User: The target is a helix-turn-helix transcriptional regulator from Betaproteobacteria.

Target sequence: MPPSIKPSDAQQRFASNMRRIRLAKNLTQEKVAEAADLHVNYISSVERAKRNISIRNIERIAIALDVPMSVLLMDEQEAQHTPAPLPASNPSKGP

Starting antibody Fv: VH: QVQLQQSGPRLVRPSQTLSLTCAISGDSVSNIYSKWSWIRQSPSRGLEWLGRTWYLSKWNNEYAVSVKSRITVNPDTSRNQFTLQLNSVTPEDTALYYCARTENFYLSSGFFYWGQGTLVTVSS VL: QSALTQPASVSGSPGQSITISCTGTSSDGKIRNFVTWYQQHPDKAPKVLLYYVNRRPSGVSSRFSGSKSGNTASLTISGLQAEDQADYHCSSHGSGGTTVFGGGTKLTVL

Predicted starting complex, target first:
Amino acid sequence: MPPSIKPSDAQQRFASNMRRIRLAKNLTQEKVAEAADLHVNYISSVERAKRNISIRNIERIAIALDVPMSVLLMDEQEAQHTPAPLPASNPSKGP
Amino acid sequence: QVQLQQSGPRLVRPSQTLSLTCAISGDSVSNIYSKWSWIRQSPSRGLEWLGRTWYLSKWNNEYAVSVKSRITVNPDTSRNQFTLQLNSVTPEDTALYYCARTENFYLSSGFFYWGQGTLVTVSS
Amino acid sequence: QSALTQPASVSGSPGQSITISCTGTSSDGKIRNFVTWYQQHPDKAPKVLLYYVNRRPSGVSSRFSGSKSGNTASLTISGLQAEDQADYHCSSHGSGGTTVFGGGTKLTVL
């Protein structure tokens, strides 16, 4: 028997991560839609795991939420192990 | 290496427009992974975020409610810079002005890159 | 006024620990997980000490730690040193995903 990955598992993970980050940044779905240049009905459908979202739209939403795409696709525990980049400067120059 | 270099007048008369420029090196103002903000600081109000601009499909803006009617933050892709325009200034707009960059980073929404600061005095 | 409230000043002696609070003052200033702390020395721009409540950027001493409980975030500085004398600011997201800052806290090392 192949491993059971339900048809919507990826959609559910993305939806859950997206909602969690959006609420933590005090953003409405309307504000995310505006920032991502996507329709609010699309954002709502994505957060309800009703859409098979394209990679291009994942990127738009990640930029609107100001997080890397990987944060929206990984479980919360894995995202917490990624170290912060160094601040920009020389020796106070940035990355 | 990202650096932000500010320029602009240090004295502005009441009712005029305060204009400041932030020149960017080591990044592009149109980088879809960066957002560009103006922040000011005064003894009476501390740090105050004023607004930001960023590019995703189009140029986007967000402004603090307190200044929304008077502020414009504009990118200039040809010179790789962004500007602050604050109209109808009063002495209450006297402050140390900073430009700053937010980058797309894991669970961060902080300002890791700041300009050198420009002290702007509004008086007659 | 500020959407986030900080004490105006705190003080401590070298080697002690001190804590600076940051409390939301309205629904638009509610403390959530995107809390950033800045240290600012005189005539310098603010520098990020902590982000996402308790994460340290590379190069920030482990003497700086953060926590959140309810509508209050806290910055703790252990093993207080003279160079810790500075202003400290918290920030979070206001309504519509804007940025709001606390009023700032002046730390004096006695």
């Amino acid at each position: 028997m192949p491993p059971s990955i339900k048809p919507s598992d990826a959609q559910q993970r993305f939806a859950s991560n997206m909602r969690r980050i959006r609420l933590a940044k005090n953003l409405t779905q309307e504000k995310v839609a505006e920032a991502a240049d996507l329709h609010v009905n699309y954002i709502s459908s994505v957060e309800r795991a009703k859409r098979n979202i394209s990679i291009r739209n994942i990127e738009r939403i990640a930029i609107a939420l100001d997080v890397p795409m990987s944060v929206l696709l990984m479980d919360e525990q894995e995202a917490q192990h990624t170290p912060a980049p160094l601040p920009a400067s020389n020796p106070s120059k940035g990355p | 290496q990202v650096q932000l270099q500010q320029s602009g007048p240090r004295l502005v008369r009441p009712s005029q427009t305060l204009s400041l420029t932030c020149a960017i090196s080591g990044d592009s103002v149109s980088n879809i992974y960066s957002k560009w903000s103006w922040i000011r600081q005064s003894p009476s109000r501390g740090l105050e975020w004023l607004g930001r601009t960023w590019y995703l499909s189009k140029w986007n803006n967000e402004y603090a409610v307190s200044v929304k009617s008077r502020i414009t933050v504009n990118p200039d892709t040809s010179r790789n810079q962004f500007t602050l325009q604050l109209n109808s200034v009063t002495p209450e707009d006297t402050a140390l002005y900073y430009c700053a960059r937010t980058e797309n980073f894991y669970l961060s929404s902080g300002f890791f890159y700041w300009g050198q600061g420009t002290l702007v005095t509004v008086s007659s | 006024q500020s959407a986030l409230t900080q004490p105006a000043s705190v003080s401590g002696s070298p080697g002690q620990s001190i804590t600076i609070s940051c409390t939301g003052t309205s629904s638009d200033g509610k403390i959530r997980n995107f809390v950033t702390w800045y240290q600012q020395h005189p005539d310098k721009a603010p520098k990020v000490l902590l982000y996402y409540v308790n994460r340290r950027p590379s190069g920030v001493s482990s003497r700086f730690s953060g926590s959140k409980s309810g509508n209050t975030a806290s910055l703790t500085i252990s093993g207080l040193q003279a160079e810790d004398q500075a202003d400290y600011h918290c920030s979070s997201h206001g309504s519509g995903g804007t940025t709001v800052f606390g009023g700032g806290t002046k730390l004096t090392v006695l």

The structures are predicted, and every binding outcome is computed from their interfaces rather than measured.

With each chain numbered sequentially, H: and L: marking the antibody's heavy and light chains and target residues unprefixed, what does H:Y113W in CDR-H3 do?

Expert: Its predicted effect is neutral, so the starting design stays. H:Y113 has no consistent contact with the target, and tryptophan only grazes P87. The larger ring probably finds too little surface to bury.

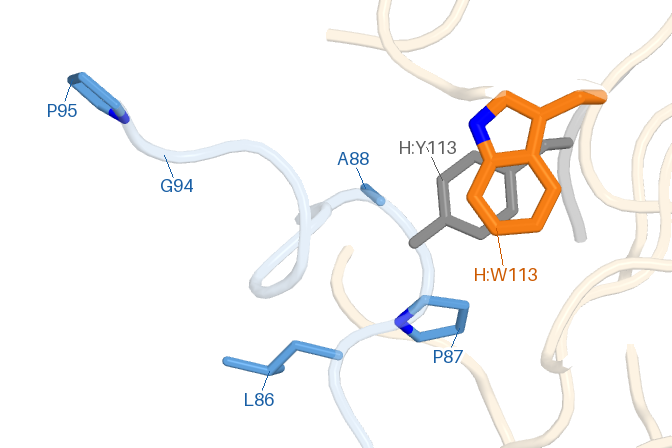
H:Y113W is shown near target L86, P87 and A88, with the old side chain gray, the new one orange and target residues blue. Dashes in these pictures mark polar contacts in a single prediction; the text follows the consensus of the predictions, so the two can differ.

User: What about L:F34R in CDR-L1?

Expert: The predicted effect is strongly negative, and phenylalanine stays. Its ring rests against I21, A24 and K25 on a target helix, while the arginine variant cannot be placed with confidence. A likely explanation is that a flexible, charged side chain suits this largely nonpolar patch poorly, especially beside the positive charge of K25.

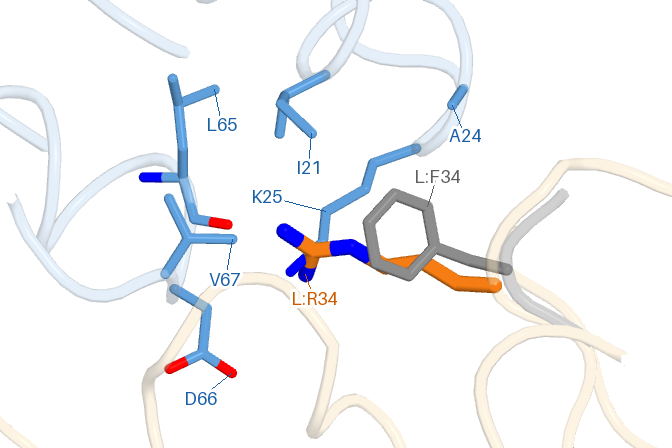
L:F34R is overlaid on the earlier pose, with target I21, A24, K25 and V67.

User: How does L:S27R, in the same loop, compare with the start?

Expert: It has a negative predicted effect and is dropped. L:S27 only brushes target N26, and the variant yields no reliable binding pose. Arginine adds bulk and charge, but such a faint original contact does not explain the loss.

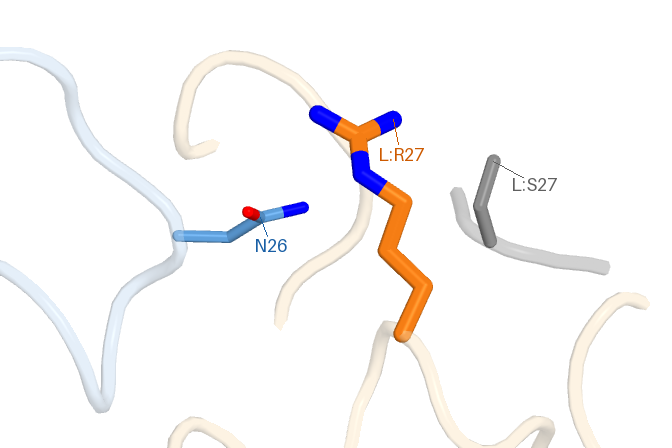
L:S27R is shown with target N26.

User: What happens with H:Y113F together with L:G97D in CDR-L3?

Expert: For the pair, the predicted effect is negative, so neither is kept. H:Y113 makes no lasting contact, whereas the backbone of L:G97 hydrogen-bonds to the backbone of target N26. How the variant sits on the target is uncertain. Glycine allows backbone shapes that other residues resist, so aspartate might distort the loop, but this variant does not separate the two replacements.

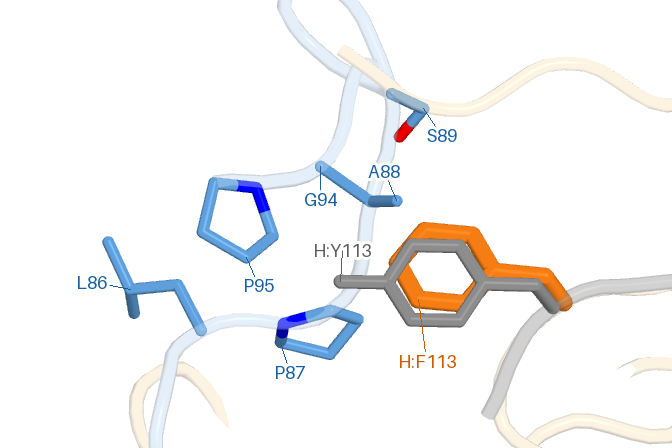
H:Y113F is overlaid on the earlier pose, with target L86, P87, A88 and S89.

User: And H:Y113H alone?

Expert: The predicted effect is neutral, leaving the start as the best design so far. Like tyrosine, histidine has no stable partner on the target. Elsewhere, H:K35 loses its hydrogen bond to the I63 backbone without an evident cost. Together with the tryptophan result, this suggests that the type of ring at H:113 matters little.

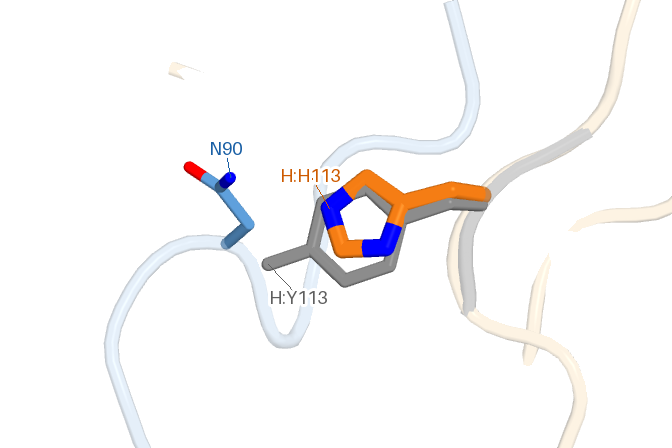
H:Y113H is shown with target N90, the earlier binder overlaid on the new pose.

User: What does H:N60H in CDR-H2 do?

Expert: Its predicted effect is positive, and this variant becomes the best design so far. Asparagine only skims target E34 and A35, while histidine packs against A35. The flat imidazole ring plausibly covers the small alanine side chain on this helix better than the shorter amide does.

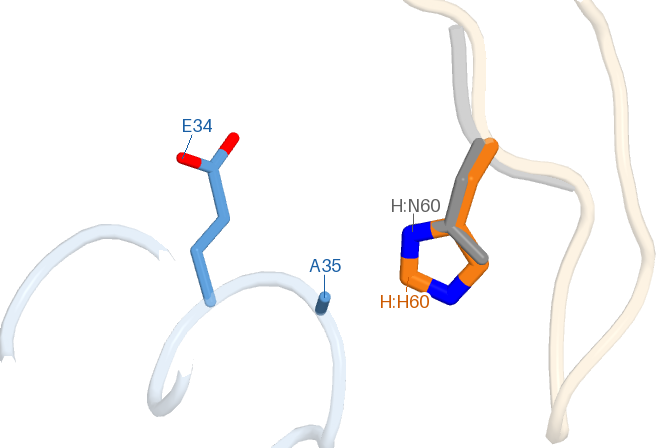
H:N60H is shown with target E34 and A35.

User: With H:H60 in place, how does H:Y106S in CDR-H3 fare?

Expert: The predicted effect is negative, so tyrosine is retained. H:Y106 lies against target T82, whereas serine makes only glancing contact with D66, V67 and P68. The binder also shifts: H:F105 leaves P85, and L:R32 loses both its hydrogen bond to the L23 backbone and its packing against N26. The large ring may help set the binder's orientation in a way that serine cannot.

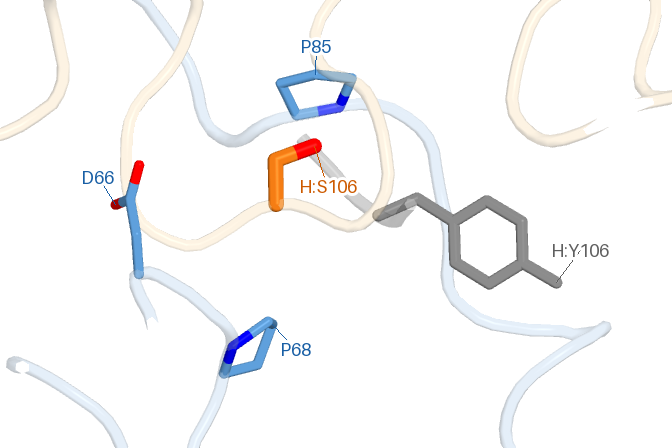
H:Y106S is shown with target D66, P68 and P85, the earlier binder overlaid on the new pose.

User: What about H:S57W in CDR-H2?

Expert: This replacement has a strongly negative predicted effect and is discarded. H:S57 hydrogen-bonds to target R60, and with tryptophan no dependable arrangement of the complex emerges. The replacement removes the hydroxyl and probably forces a bulky ring into a space suited to a small polar group.

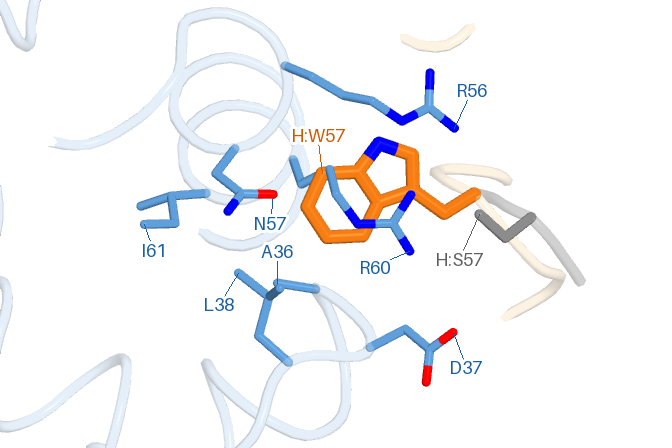
H:S57W is overlaid on the earlier pose, with target A36, D37, N57 and R60.

User: How does L:G97L turn out?

Expert: Strongly negative is the prediction, and glycine stays. The backbone hydrogen bond to target N26 gives way to leucine packing against L27 and L65, and the binder moves. H:K35 gains a salt bridge with D66, L:F34 reaches V67, and L:H93 hydrogen-bonds to K25. However, CDR-H3 loses the packing of H:N104 against V67, H:F105 against P85 and H:Y106 against T82. Making room for leucine seems to cost more than the new contacts return.

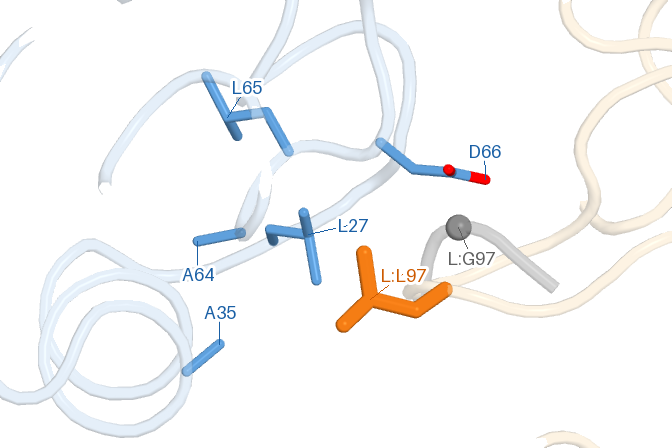
L:G97L is shown with target L27, L65 and D66, the earlier binder overlaid on the new pose.

User: And L:G97Q?

Expert: Here too the predicted effect is strongly negative, and the replacement is not kept. The pose is too uncertain to show whether the backbone bond to target N26 survives. Since both a polar and a nonpolar side chain do badly, this position probably depends on glycine's small size or backbone freedom.

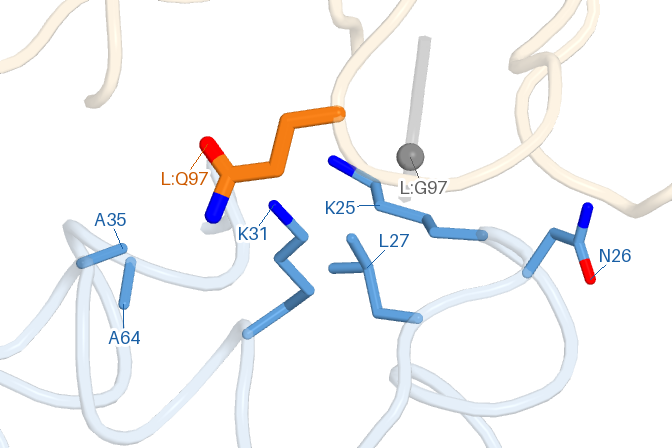
L:G97Q is shown with target K25, N26 and L27.

User: What comes of combining L:N33E in CDR-L1 with L:H93P in CDR-L3?

Expert: Together they have a positive predicted effect, and both join H:H60 in the best design so far. L:N33 has no regular target contact, but glutamate packs against A24. Proline rests against K25, as histidine does. H:K35 gains a salt bridge with D66 and L:F34 extends to V67, while hydrogen bonds are lost from L:R32 to the L23 backbone and from the L:G96 and L:G97 backbones to N26.

Glutamate may suit a helix carrying the positive R20 and K25, and proline may stiffen its loop, but neither can be credited alone. The L:G97 hydrogen bond appears dispensable here, which supports size or flexibility as the reason glycine is preferred.

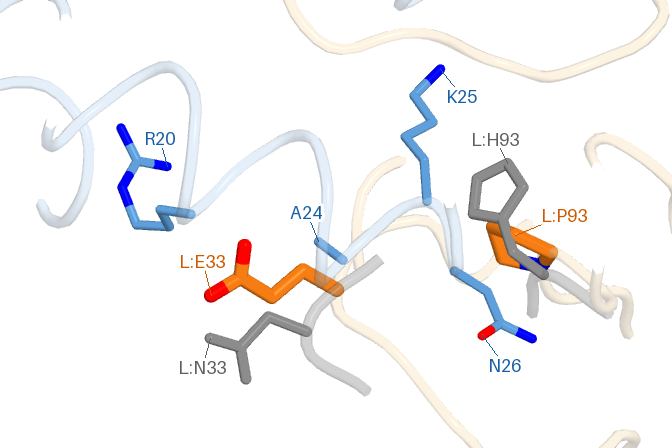
L:N33E and L:H93P are shown with target R20, A24, K25 and N26.

User: What about L:F34I with L:S58T in CDR-L2?

Expert: Their joint predicted effect is negative, and neither is carried forward. L:F34 spans target I21, A24, K25 and V67, whereas isoleucine keeps only A24 and K25. At L:58, light contact with L86 and P87 becomes equally light contact with A84 and L86. Losing the ring's reach is a plausible cause, consistent with L:F34R, although a contribution from threonine cannot be excluded.

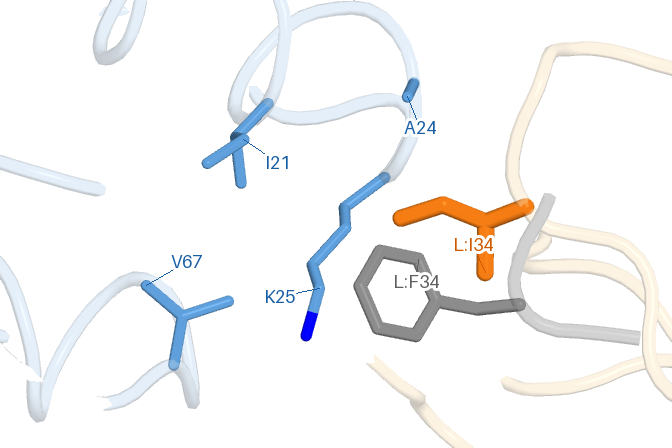
L:F34I is shown with target I21, A24, K25 and V67.

User: How does H:K35R in CDR-H1 do?

Expert: The predicted effect is positive, making this the best design so far. Lysine hydrogen-bonds to the backbone of target I63 and meets D66 through packing and a salt bridge. Arginine keeps all of this and also bonds to the A64 backbone. Its broad guanidinium group can donate hydrogen bonds in several directions, which likely suits the carbonyls at this helix end and the nearby acid. Elsewhere, L:R32 regains its bond to the L23 backbone, and H:W54 loses its packing against I63.

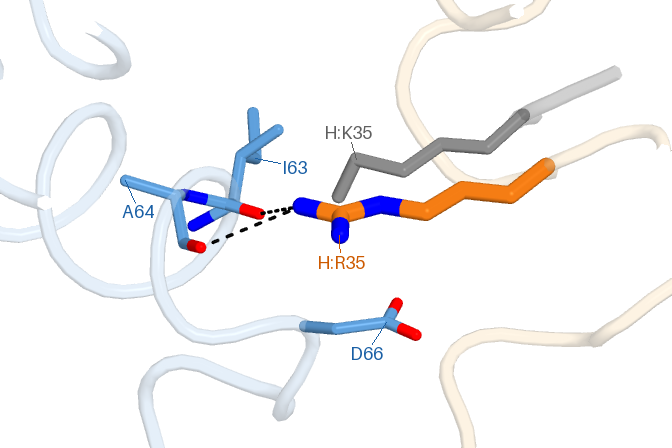
H:K35R is shown with target I63, A64 and D66.

User: From there, what does H:F105P in CDR-H3 do?

Expert: It is negative in predicted effect, so phenylalanine remains. H:F105 lies against target P85, while proline meets P68 in a shifted pose. L:E33 gains a salt bridge with R20, and the backbones of L:P93 and L:G96 bond to N26. In exchange, H:L107 leaves V71, and L:R32 loses its hydrogen bond and packing with N26. Proline removes the aromatic surface and restricts the backbone, and either could unsettle the loop.

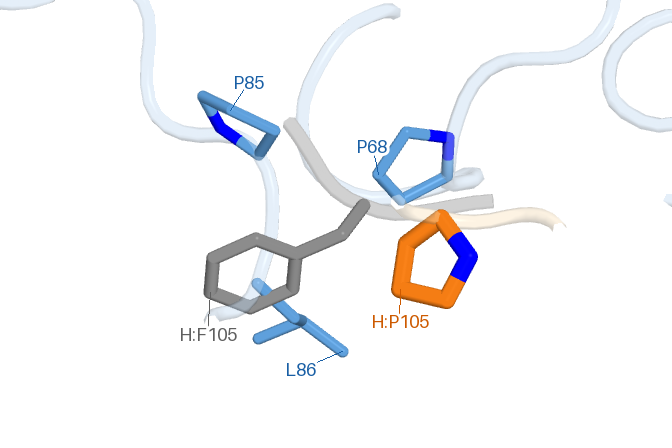
H:F105P is shown with target P68, P85 and L86.

User: And H:F105Y?

Expert: The predicted effect is neutral, and the best design so far is unchanged. Tyrosine preserves the packing against target P85 and also reaches L86. An aromatic ring against that proline seems to be what counts, with no clear benefit from the added hydroxyl.

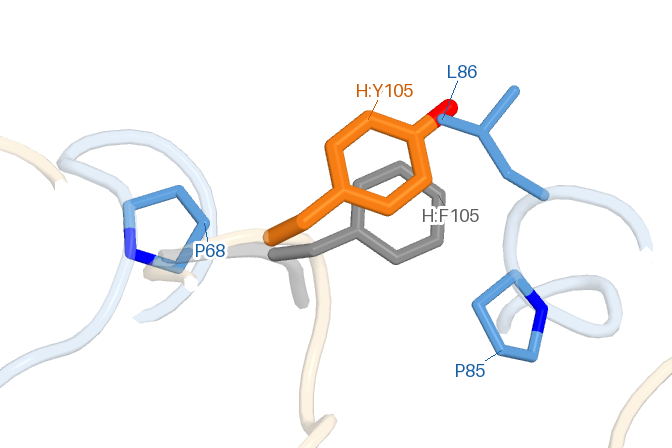
H:F105Y is shown with target P68, P85 and L86.

User: What happens with H:R35S?

Expert: A strongly negative effect is predicted, so arginine stays. Serine makes no persistent target contact, giving up the bonds to the I63 and A64 backbones and the salt bridge with D66. As the binder shifts, H:N104 loses its hydrogen bond and packing with V67, and L:R32 loses its bond to N26. New links from H:H60 to the A35 backbone, L:E33 to R20 and L:G96 to N26 do not compensate. A long, positive side chain appears to anchor this region.

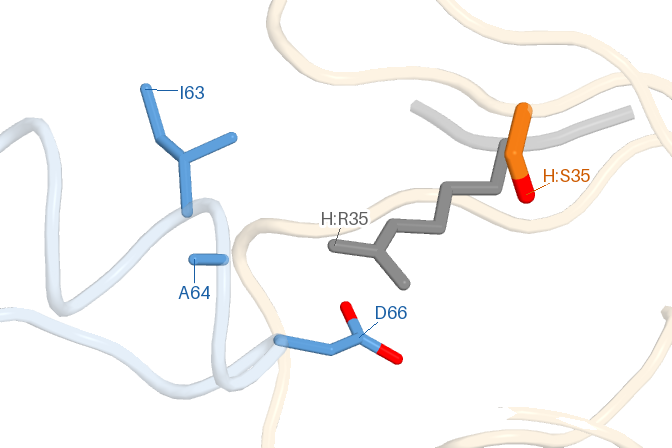
H:R35S is shown with target I63, A64 and D66.

User: What about H:L56Y in CDR-H2?

Expert: Its predicted effect is neutral, and leucine is kept. Both side chains pack against target R60 and I63, but with tyrosine the hydrogen bonds from H:Y33 to E59 and from H:S57 to R60 disappear. The larger ring may offset those losses, though the contacts do not settle this.

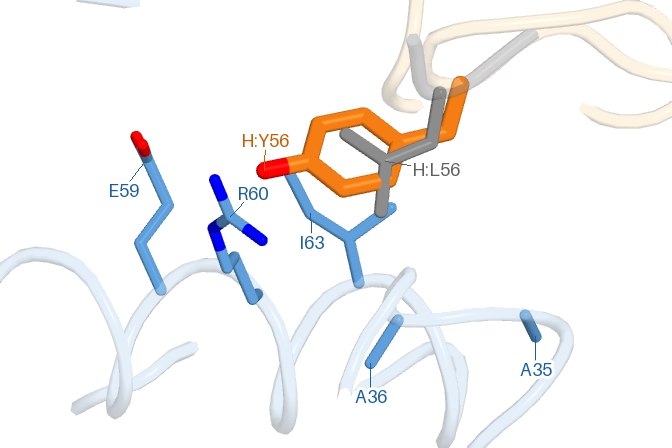
H:L56Y is shown with target E59, R60 and I63.

User: Which design is best overall, and what does this target want from a binder?

Expert: The best carries H:K35R, H:N60H, L:N33E and L:H93P. Relative to the start, their combined predicted effect is strongly positive, and the interface is modelled with confidence.

Final design: VH: QVQLQQSGPRLVRPSQTLSLTCAISGDSVSNIYSRWSWIRQSPSRGLEWLGRTWYLSKWHNEYAVSVKSRITVNPDTSRNQFTLQLNSVTPEDTALYYCARTENFYLSSGFFYWGQGTLVTVSS VL: QSALTQPASVSGSPGQSITISCTGTSSDGKIREFVTWYQQHPDKAPKVLLYYVNRRPSGVSSRFSGSKSGNTASLTISGLQAEDQADYHCSSPGSGGTTVFGGGTKLTVL

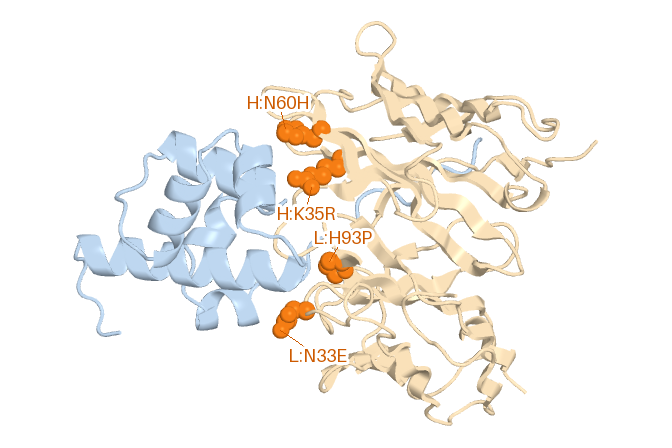
The whole final complex is shown with the target pale blue, the binder pale orange and the side chains that differ from the start as orange spheres.

On the heavy chain, the predictions favor arginine at H:35, where it bonds to the backbones of target I63 and A64 and pairs with D66. Lysine does less well, and serine far less. They also favor histidine at H:60 against A35, a small polar serine at H:57 beside R60, and leucine or tyrosine at H:56 against R60 and I63. In CDR-H3, aromatic rings at H:105 and H:106 cover the target loop around T82 and P85. H:N104 and H:L107 add contacts with V67, P68 and V71, though no variant tests them.

On the light chain, the predictions favor phenylalanine at L:34 against I21, A24, K25 and V67, glycine at L:97, and L:E33 with L:P93 as a pair beside A24 and K25.

They weigh against bulk at H:57 or L:97, arginine at L:27 or L:34, and removing the aromatic rings at H:105 or H:106. Exchanging rings at H:113 offers no predicted gain, and new contacts tend not to pay when the binder shifts and gives up its CDR-H3 packing.